# Fitting a minibinder to a TerB family protein

A largely helical surface that mixes greasy side chains with charged ones poses a chemical problem: a binder must shield the first kind from water without leaving the second short of partners. The target here is a TerB family tellurite resistance protein from Chitinophagaceae, possibly just one domain of it, and the binder is a 79-residue miniprotein. Every structure and outcome below is computed, with nothing measured in a lab.

Target sequence: MEQTLHNLLNPDQKAAILTVLKWVGLWVAMDVCDGAELGSNSAALLNRTASFLKFDPSSRLLKIYEQEDAEELLFDTLNTIPDVVKPWFVVESYLMLSSEGTITERAMNIALSYFEKFGITQANYLEIVQAAYIATGDS

Starting binder: MSELFKLIAIAIKMSIGGKEEDYEKVYSKEEIEKAKKLLKEDPIVKEIGEYLEKNKDEYKSYASKKLGKEGYEIAKKLQ

Modelled complex:
């Protein structure tokens, strides 16, 4: 079988990834937009990411992972994702953090805490954030 | 985290853009060449790299020099 990202990840893993991205976006909405719903850029990014994963964002599975009592399941699932996916996931979360124009300290702290729960240390996350400078030509 | 994680991270960043000479200031030539090899030969890394390159203007727009600097400064404070 030809290996693709869609076939590499199962629906639970995709739902867990999208849940974390949505949670980051909601913290951004609260901090940057004074809102309780995703900002337009954050929502567009979440939908594009779901499309890339070939995952229906209206899926009941996503609602299951978003529940308060599902946090242990969420991070248990995230601990099963293949390592090859993790740097991309960091990039997507960083893009979500910045999606509404500025990155707040609270939203950044929360994203770091989420990623640490499935084995991405703060140092690993920060190395990718540092390279965003390289990609934009600002070092 | 593993050496593989680092190489994939380099590959993914290079897919967004930037000059190779700027990456050489931070990573060894060996690391950059291994990352290029992953982009070419690993079907998952290649698929992700193509996705990032296809959307690179959005990544550059969100990760502008100011926003990238802000994120870096926040991350430094958290050290």
């Amino acid at each position: 079988m030809e290996q693709t990202l869609h076939n590499l990840l199962n629906p639970d893993q995709k739902a867990a990834i999208l849940t974390v991205l949505k949670w980051v976006g909601l913290w951004v909405a609260m901090d940057v937009c004074d809102g309780a719903e995703l900002g337009s850029n954050s929502a567009a990014l979440l939908n594009r990411t779901a499309s890339f994963l070939k995952f229906d964002p209206s899926s009941r599975l996503l609602k299951i992972y978003e529940q308060e009592d599902a946090e242990e399941l969420l991070f248990d699932t995230l601990n099963t994702i293949p390592d090859v996916v993790k740097p991309w996931f960091v990039v997507e979360s960083y893009l979500m953090l910045s999606s509404e124009g500025t990155i707040t300290e609270r939203a950044m702290n929360i994203a770091l805490s989420y990623f640490e729960k499935f084995g991405i240390t703060q140092a690993n996350y920060l190395e990718i954030v540092q390279a965003a400078y390289i990609a934009t030509g600002d070092s | 985290m593993s050496e593989l994680f680092k190489l994939i991270a380099i590959a993914i960043k290079m897919s967004i853009g930037g000059k190779e000479e700027d990456y050489e200031k931070v990573y060894s030539k060996e690391e950059i060449e291994k990352a290029k090899k992953l982009l070419k030969e690993d079907p998952i890394v290649k698929e992700i790299g193509e996705y990032l390159e296809k959307n690179k203007d959005e990544y550059k727009s969100y990760a502008s020099k100011k926003l990238g600097k802000e994120g870096y400064e926040i991350a430094k404070k958290l050290q």

Each candidate mutates the binder and is compared with the running best, initially the starting design.

## 1. F5W/K13G

If we introduce F5W/K13G, should we expect the binder to improve? Yes, an improvement is predicted. In binder helix 1, F5 rests against the target's K86, P87 and I128. The larger tryptophan keeps the first two, reaches D83, I120 and N124, and hydrogen-bonds to the D83 backbone. G13 only grazes target A131, which binder Y23 now engages. The indole's reach is a plausible cause, though neither mutation is tested alone. Both carry forward into the running best.

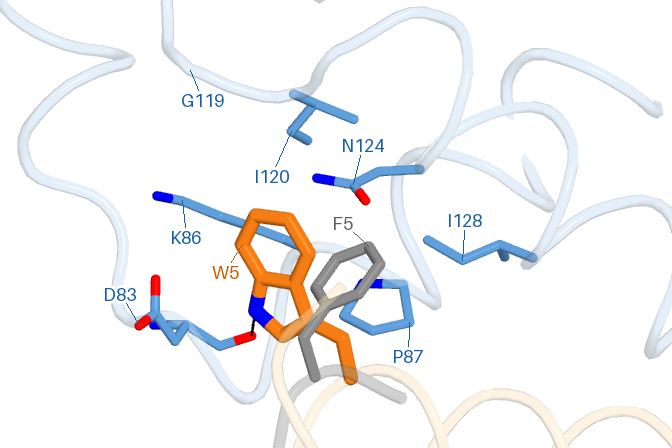
F5W near target D83, K86, P87 and N124, with the old side chain gray, the new one orange and target residues blue. Each close-up shows one of several predicted models, with close polar atoms joined by dashes; the discussion ignores those that don't recur across predictions.

## 2. I12V

Would I12V be expected to raise or lower predicted binding? Neither, most likely. I12, in helix 1, touches the target's P87, W88 and V91, while the shorter valine keeps only V91. That contact may be enough, but the running best keeps isoleucine.

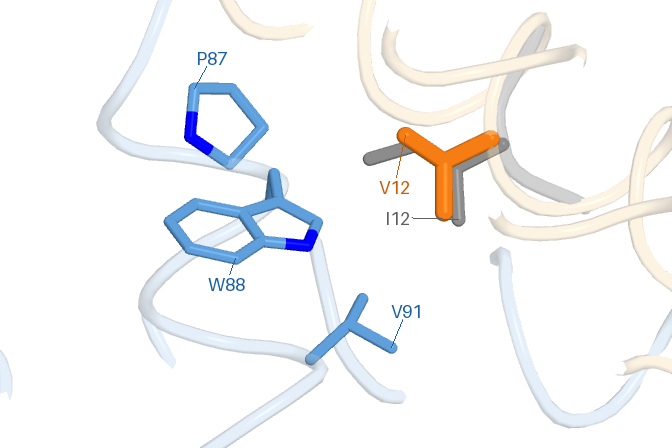
I12V beside target P87, W88 and V91.

## 3. E58F/K69E

True or false: E58F/K69E is predicted to favor binding. False; modelled binding is about the same, so neither mutation is kept. In helix 4, E58 trades its salt bridge with target R48 for phenylalanine packing against target A44 and L45. Binder Y51 and Y59 also lose their hydrogen bonds to R48, so new nonpolar contact may offset polar losses. Position 69, in helix 5, gives up only a glancing touch on target Y133.

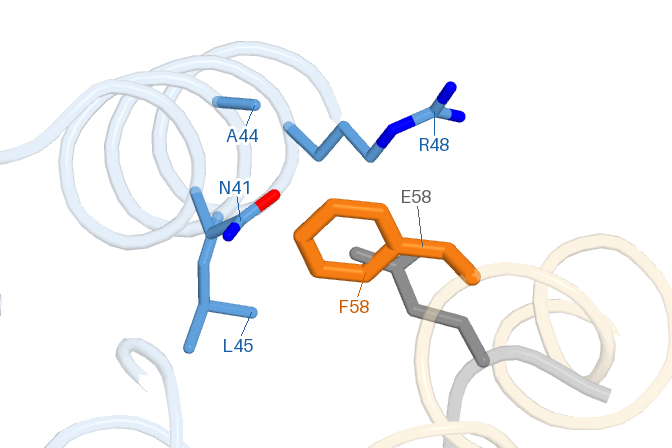
E58F with target A44, L45 and R48.

## 4. I16Y

Might the I16Y variant be expected to bind more poorly? No, predicted binding is similar. In helix 1, I16 sits against target A132, whereas tyrosine reaches target V91, Y133 and T136. Meanwhile binder Y59 loses its hold on V91 and its hydrogen bond to target E92, perhaps cancelling any gain. Isoleucine stays.

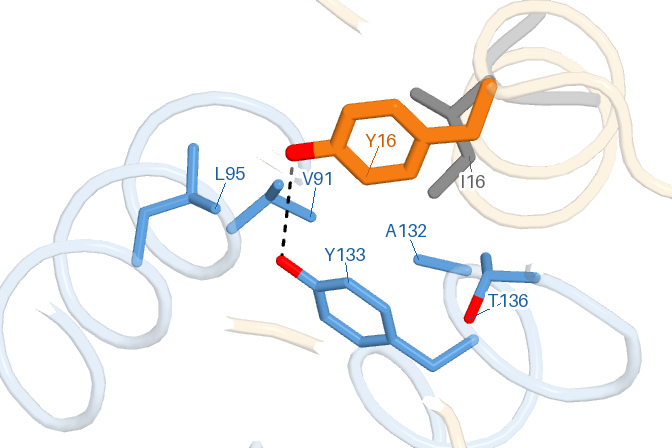
I16Y among target V91, A132, Y133 and T136.

## 5. Y59L

Is the binder predicted to bind better with Y59L? No, it is expected to do about the same. Y59, in helix 4, hydrogen-bonds to the target's R48 and E92 and lies against V91 and L95. Leucine keeps only L95, suggesting that those bonds add little net benefit, perhaps because water serves the charges equally well. The running best is unchanged.

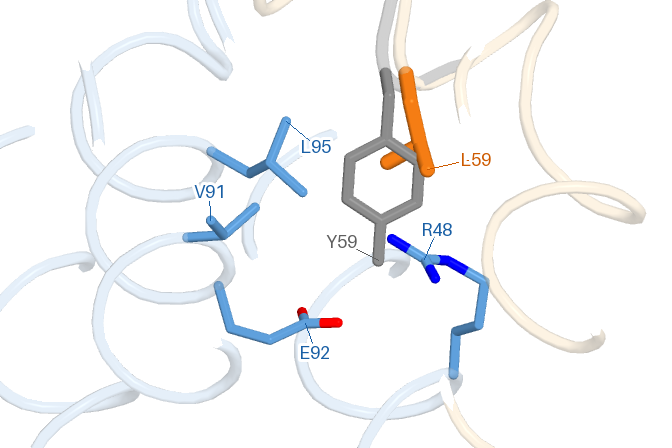
Y59L facing target R48, V91, E92 and L95.

## 6. I48S/Y51F

Should we expect I48S/Y51F to improve the binder? No, a large decline is predicted, and the pair is dropped. In helix 4, I48 covers target W88, which the small, polar serine scarcely reaches. F51 still lies against target R48 and F52 but cannot hydrogen-bond to R48, and binder E47 loses its packing on target L5. Uncovering the hydrophobic tryptophan is a likely cost, though either mutation could contribute.

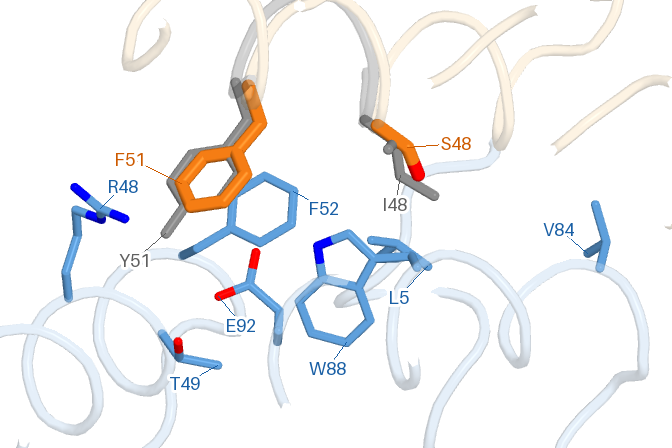
I48S/Y51F near target L5, R48, F52 and W88.

## 7. Y51W

Would Y51W raise or lower predicted binding? It is expected to leave binding unchanged, and tyrosine stays. Tryptophan keeps the contacts with target R48 and F52 without the hydrogen bond to R48. That bond therefore looks dispensable, which points toward I48S as the trouble in the previous candidate.

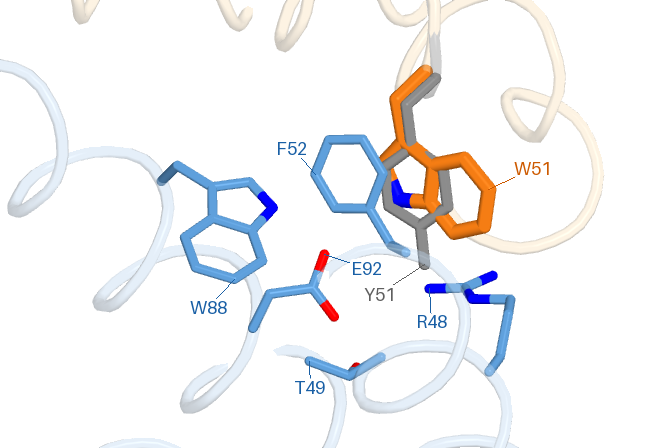
Y51W against target R48 and F52.

## 8. I8P/Y59F

True or false: I8P/Y59F would be expected to favor binding. False; it is predicted to weaken binding, and is set aside. I8 spans target V84 and P87, but proline keeps only P87 and, lacking a backbone NH, may distort helix 1. F59 loses the bonds to target R48 and E92 and settles against L45 and L95. Since Y59L tolerates losing the same bonds, proline is the likelier culprit.

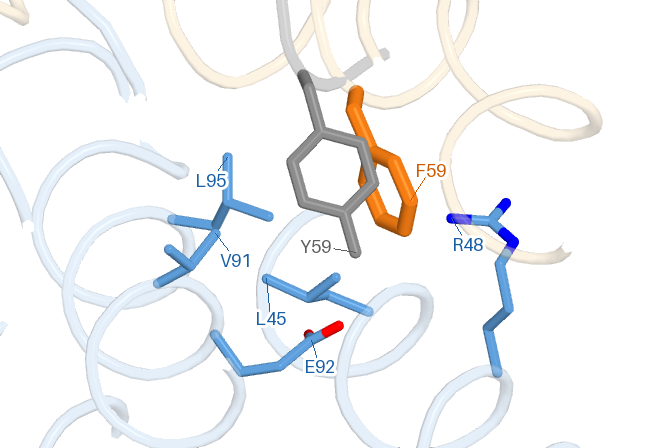
Y59F with target L45, R48, E92 and L95.

## 9. Y59F/Y62S

Might Y59F/Y62S be predicted to bind more poorly? No, similar binding is expected. F59 keeps target V91 and L95, while binder Y51 picks up a hydrogen bond to target E92, possibly compensating for the missing hydroxyl. In helix 5, Y62 touches the target's N41, L95, S98 and S99, whereas serine makes no lasting contact. The contacts don't explain why that loss is tolerated. Neither mutation is adopted.

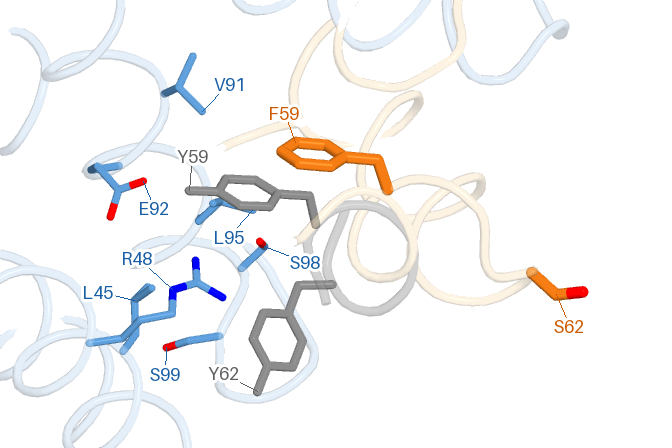
Y59F/Y62S near target V91, E92, L95, S98 and S99.

## 10. K19H/P43L

Is computed binding better with K19H/P43L? No, the prediction is about the same. Loop residue K19 has no stable partner, and histidine only brushes target A135. In helix 4, leucine firms up proline's faint contact with target E2 and Q3. These polar residues at the chain's start probably offer little greasy surface, and the running best stands.

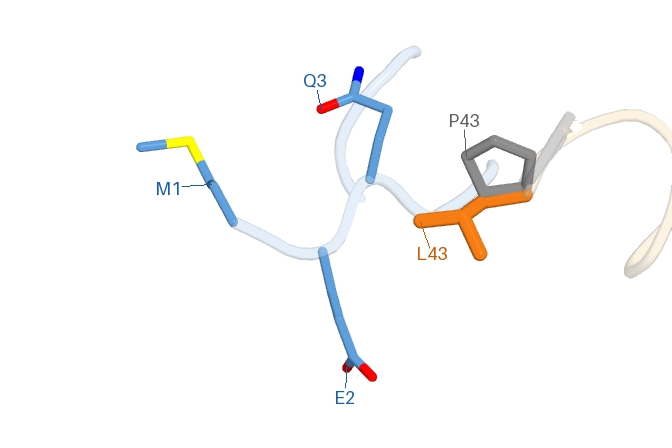
P43L beside target M1, E2 and Q3.

## 11. I44L/I74F

If we introduce I44L/I74F, should the binder improve? No meaningful change is expected, so neither is kept. I44, in helix 4, nestles among the target's Q3, T4, L5, L8 and V84, and leucine loses only L5. In helix 5, F74 retains target E105 and M108 but lets go of I103. Both swaps preserve nonpolar character and most partners, which may explain the tie.

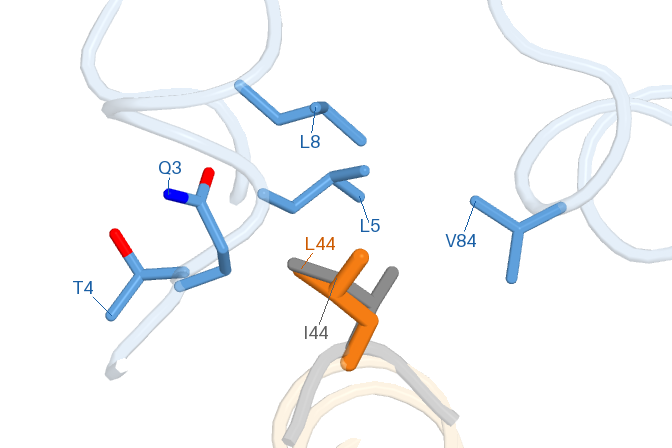
I44L among target Q3, T4, L5, L8 and V84.

## 12. I44F/E47L

Would I44F/E47L raise or lower modelled binding? Probably neither. F44 leaves the target's Q3, T4 and L5, keeps L8 and V84, and adds V85 and W88. One turn along helix 4, L47 still touches target L5 and F52 but loses glutamate's hydrogen bond to the L5 backbone. The extra hydrophobicity brings no predicted advantage and is not carried forward.

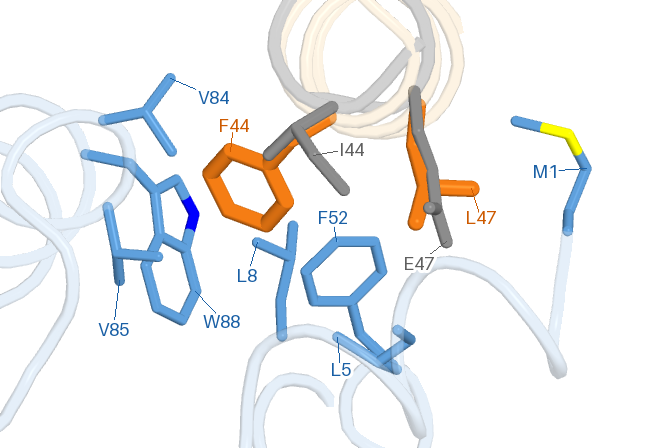
I44F/E47L near target L5, L8, F52, V84 and W88.

## 13. I44E/L67N

True or false: I44E/L67N is predicted to favor binding. False; modelled binding is essentially unaffected, and the running best holds. Even glutamate at 44 touches target L8 and V84, perhaps through its methylene groups, while binder I48 picks up the target L5 contact that 44 loses. In helix 5, N67 loses target G101 but retains the backbone hydrogen bond to target Y94, which needs no particular side chain.

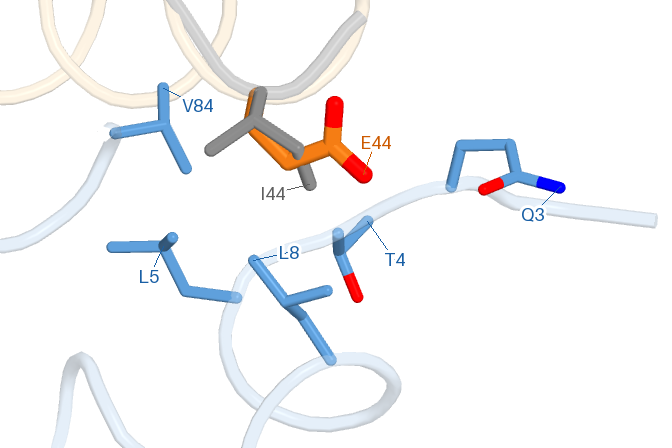
I44E with target L5, L8 and V84.

## 14. E47T

Might E47T be expected to bind more poorly? No, it is predicted to bind similarly. Like leucine earlier, threonine keeps target L5 and F52 without the hydrogen bond to the L5 backbone. Modest packing seems sufficient here, and glutamate remains in place.

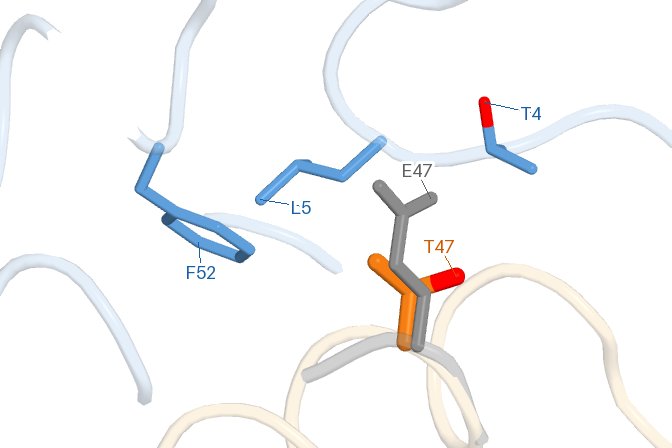
E47T near target T4, L5 and F52.

## 15. Y62S/I74R

Is the binder expected to bind better with Y62S/I74R? Yes, better binding is predicted, and the pair joins the running best. S62 replaces tyrosine's packing with light touches on the target's Y94, L95, S98 and Y133. R74 leaves target I103, E105 and M108 for L126. Elsewhere, binder I16 gains target T136, and binder Y23 bonds to the backbone of target A132. Helix 5 may be settling differently, but the contacts don't clearly explain the gain. Y62S brings no benefit when paired with Y59F, and neither mutation is isolated here.

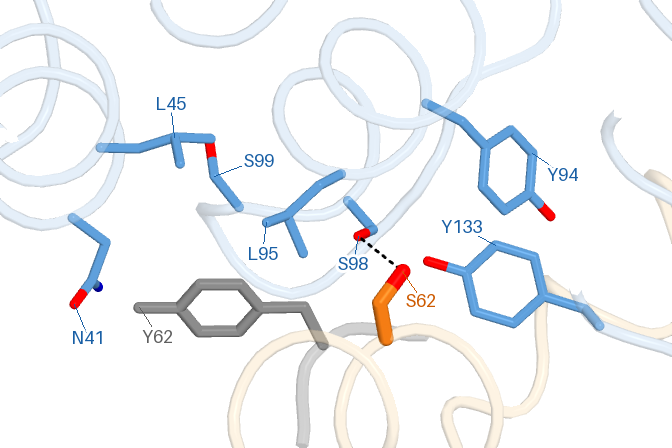
Y62S near target Y94, L95, S98 and Y133.

## 16. E70I

If we introduce E70I, should we expect an improvement? Yes, one is predicted, and the mutation is kept. In helix 5, E70 has no steady partner, while isoleucine packs against target E105. Removing a negative charge near that glutamate may ease repulsion. Binder W5 also shifts, leaving target D83 for V90, E127 and a hydrogen bond to the N124 backbone, so the benefit may not be purely local.

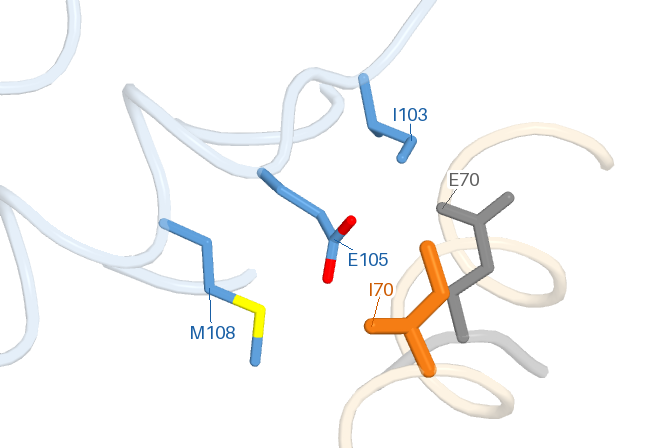
E70I beside target I103, E105 and M108.

## What this target wants

The best design carries F5W/K13G/Y62S/E70I/I74R. It is predicted to bind far better than the start, with a confidently modelled interface.

Final binder: MSELWKLIAIAIGMSIGGKEEDYEKVYSKEEIEKAKKLLKEDPIVKEIGEYLEKNKDEYKSSASKKLGKIGYERAKKLQ

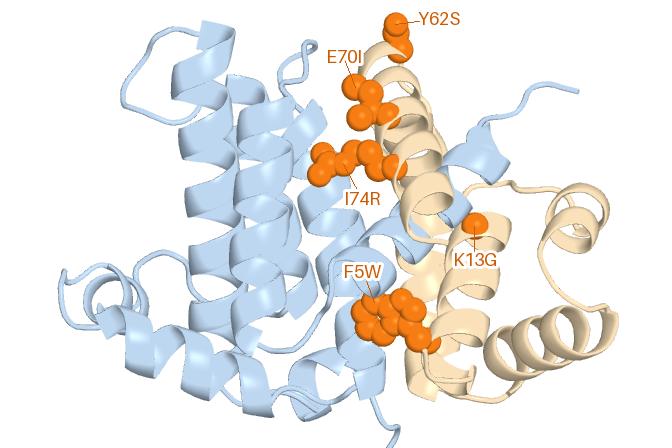
The final complex, with the target pale blue, the binder pale orange and side chains that differ from the start as orange spheres.

The predictions favor a nonpolar core built from binder helices 1 and 4. Tryptophan at 5 reaches from target P87 to N124 and I128, I8 covers target V84 and P87, an aliphatic residue at 12 meets target V91, and I48 covers target W88. Binder position 51 accepts either tyrosine or tryptophan against target F52, and 59 accepts aromatic or aliphatic packing on target L95.

In helix 5, the predictions favor isoleucine over glutamate at 70, near target E105. They also favor serine at 62 together with arginine at 74, which in the final model hydrogen-bonds to target N109. Binder positions 44 and 47 tolerate varied chemistry, and individual polar bonds to target R48 and E92 appear expendable.

The changes to avoid are serine at 48 and proline at 8, although each is implicated only as half of a pair. Extra bulk at 16 or 51 offers no predicted gain.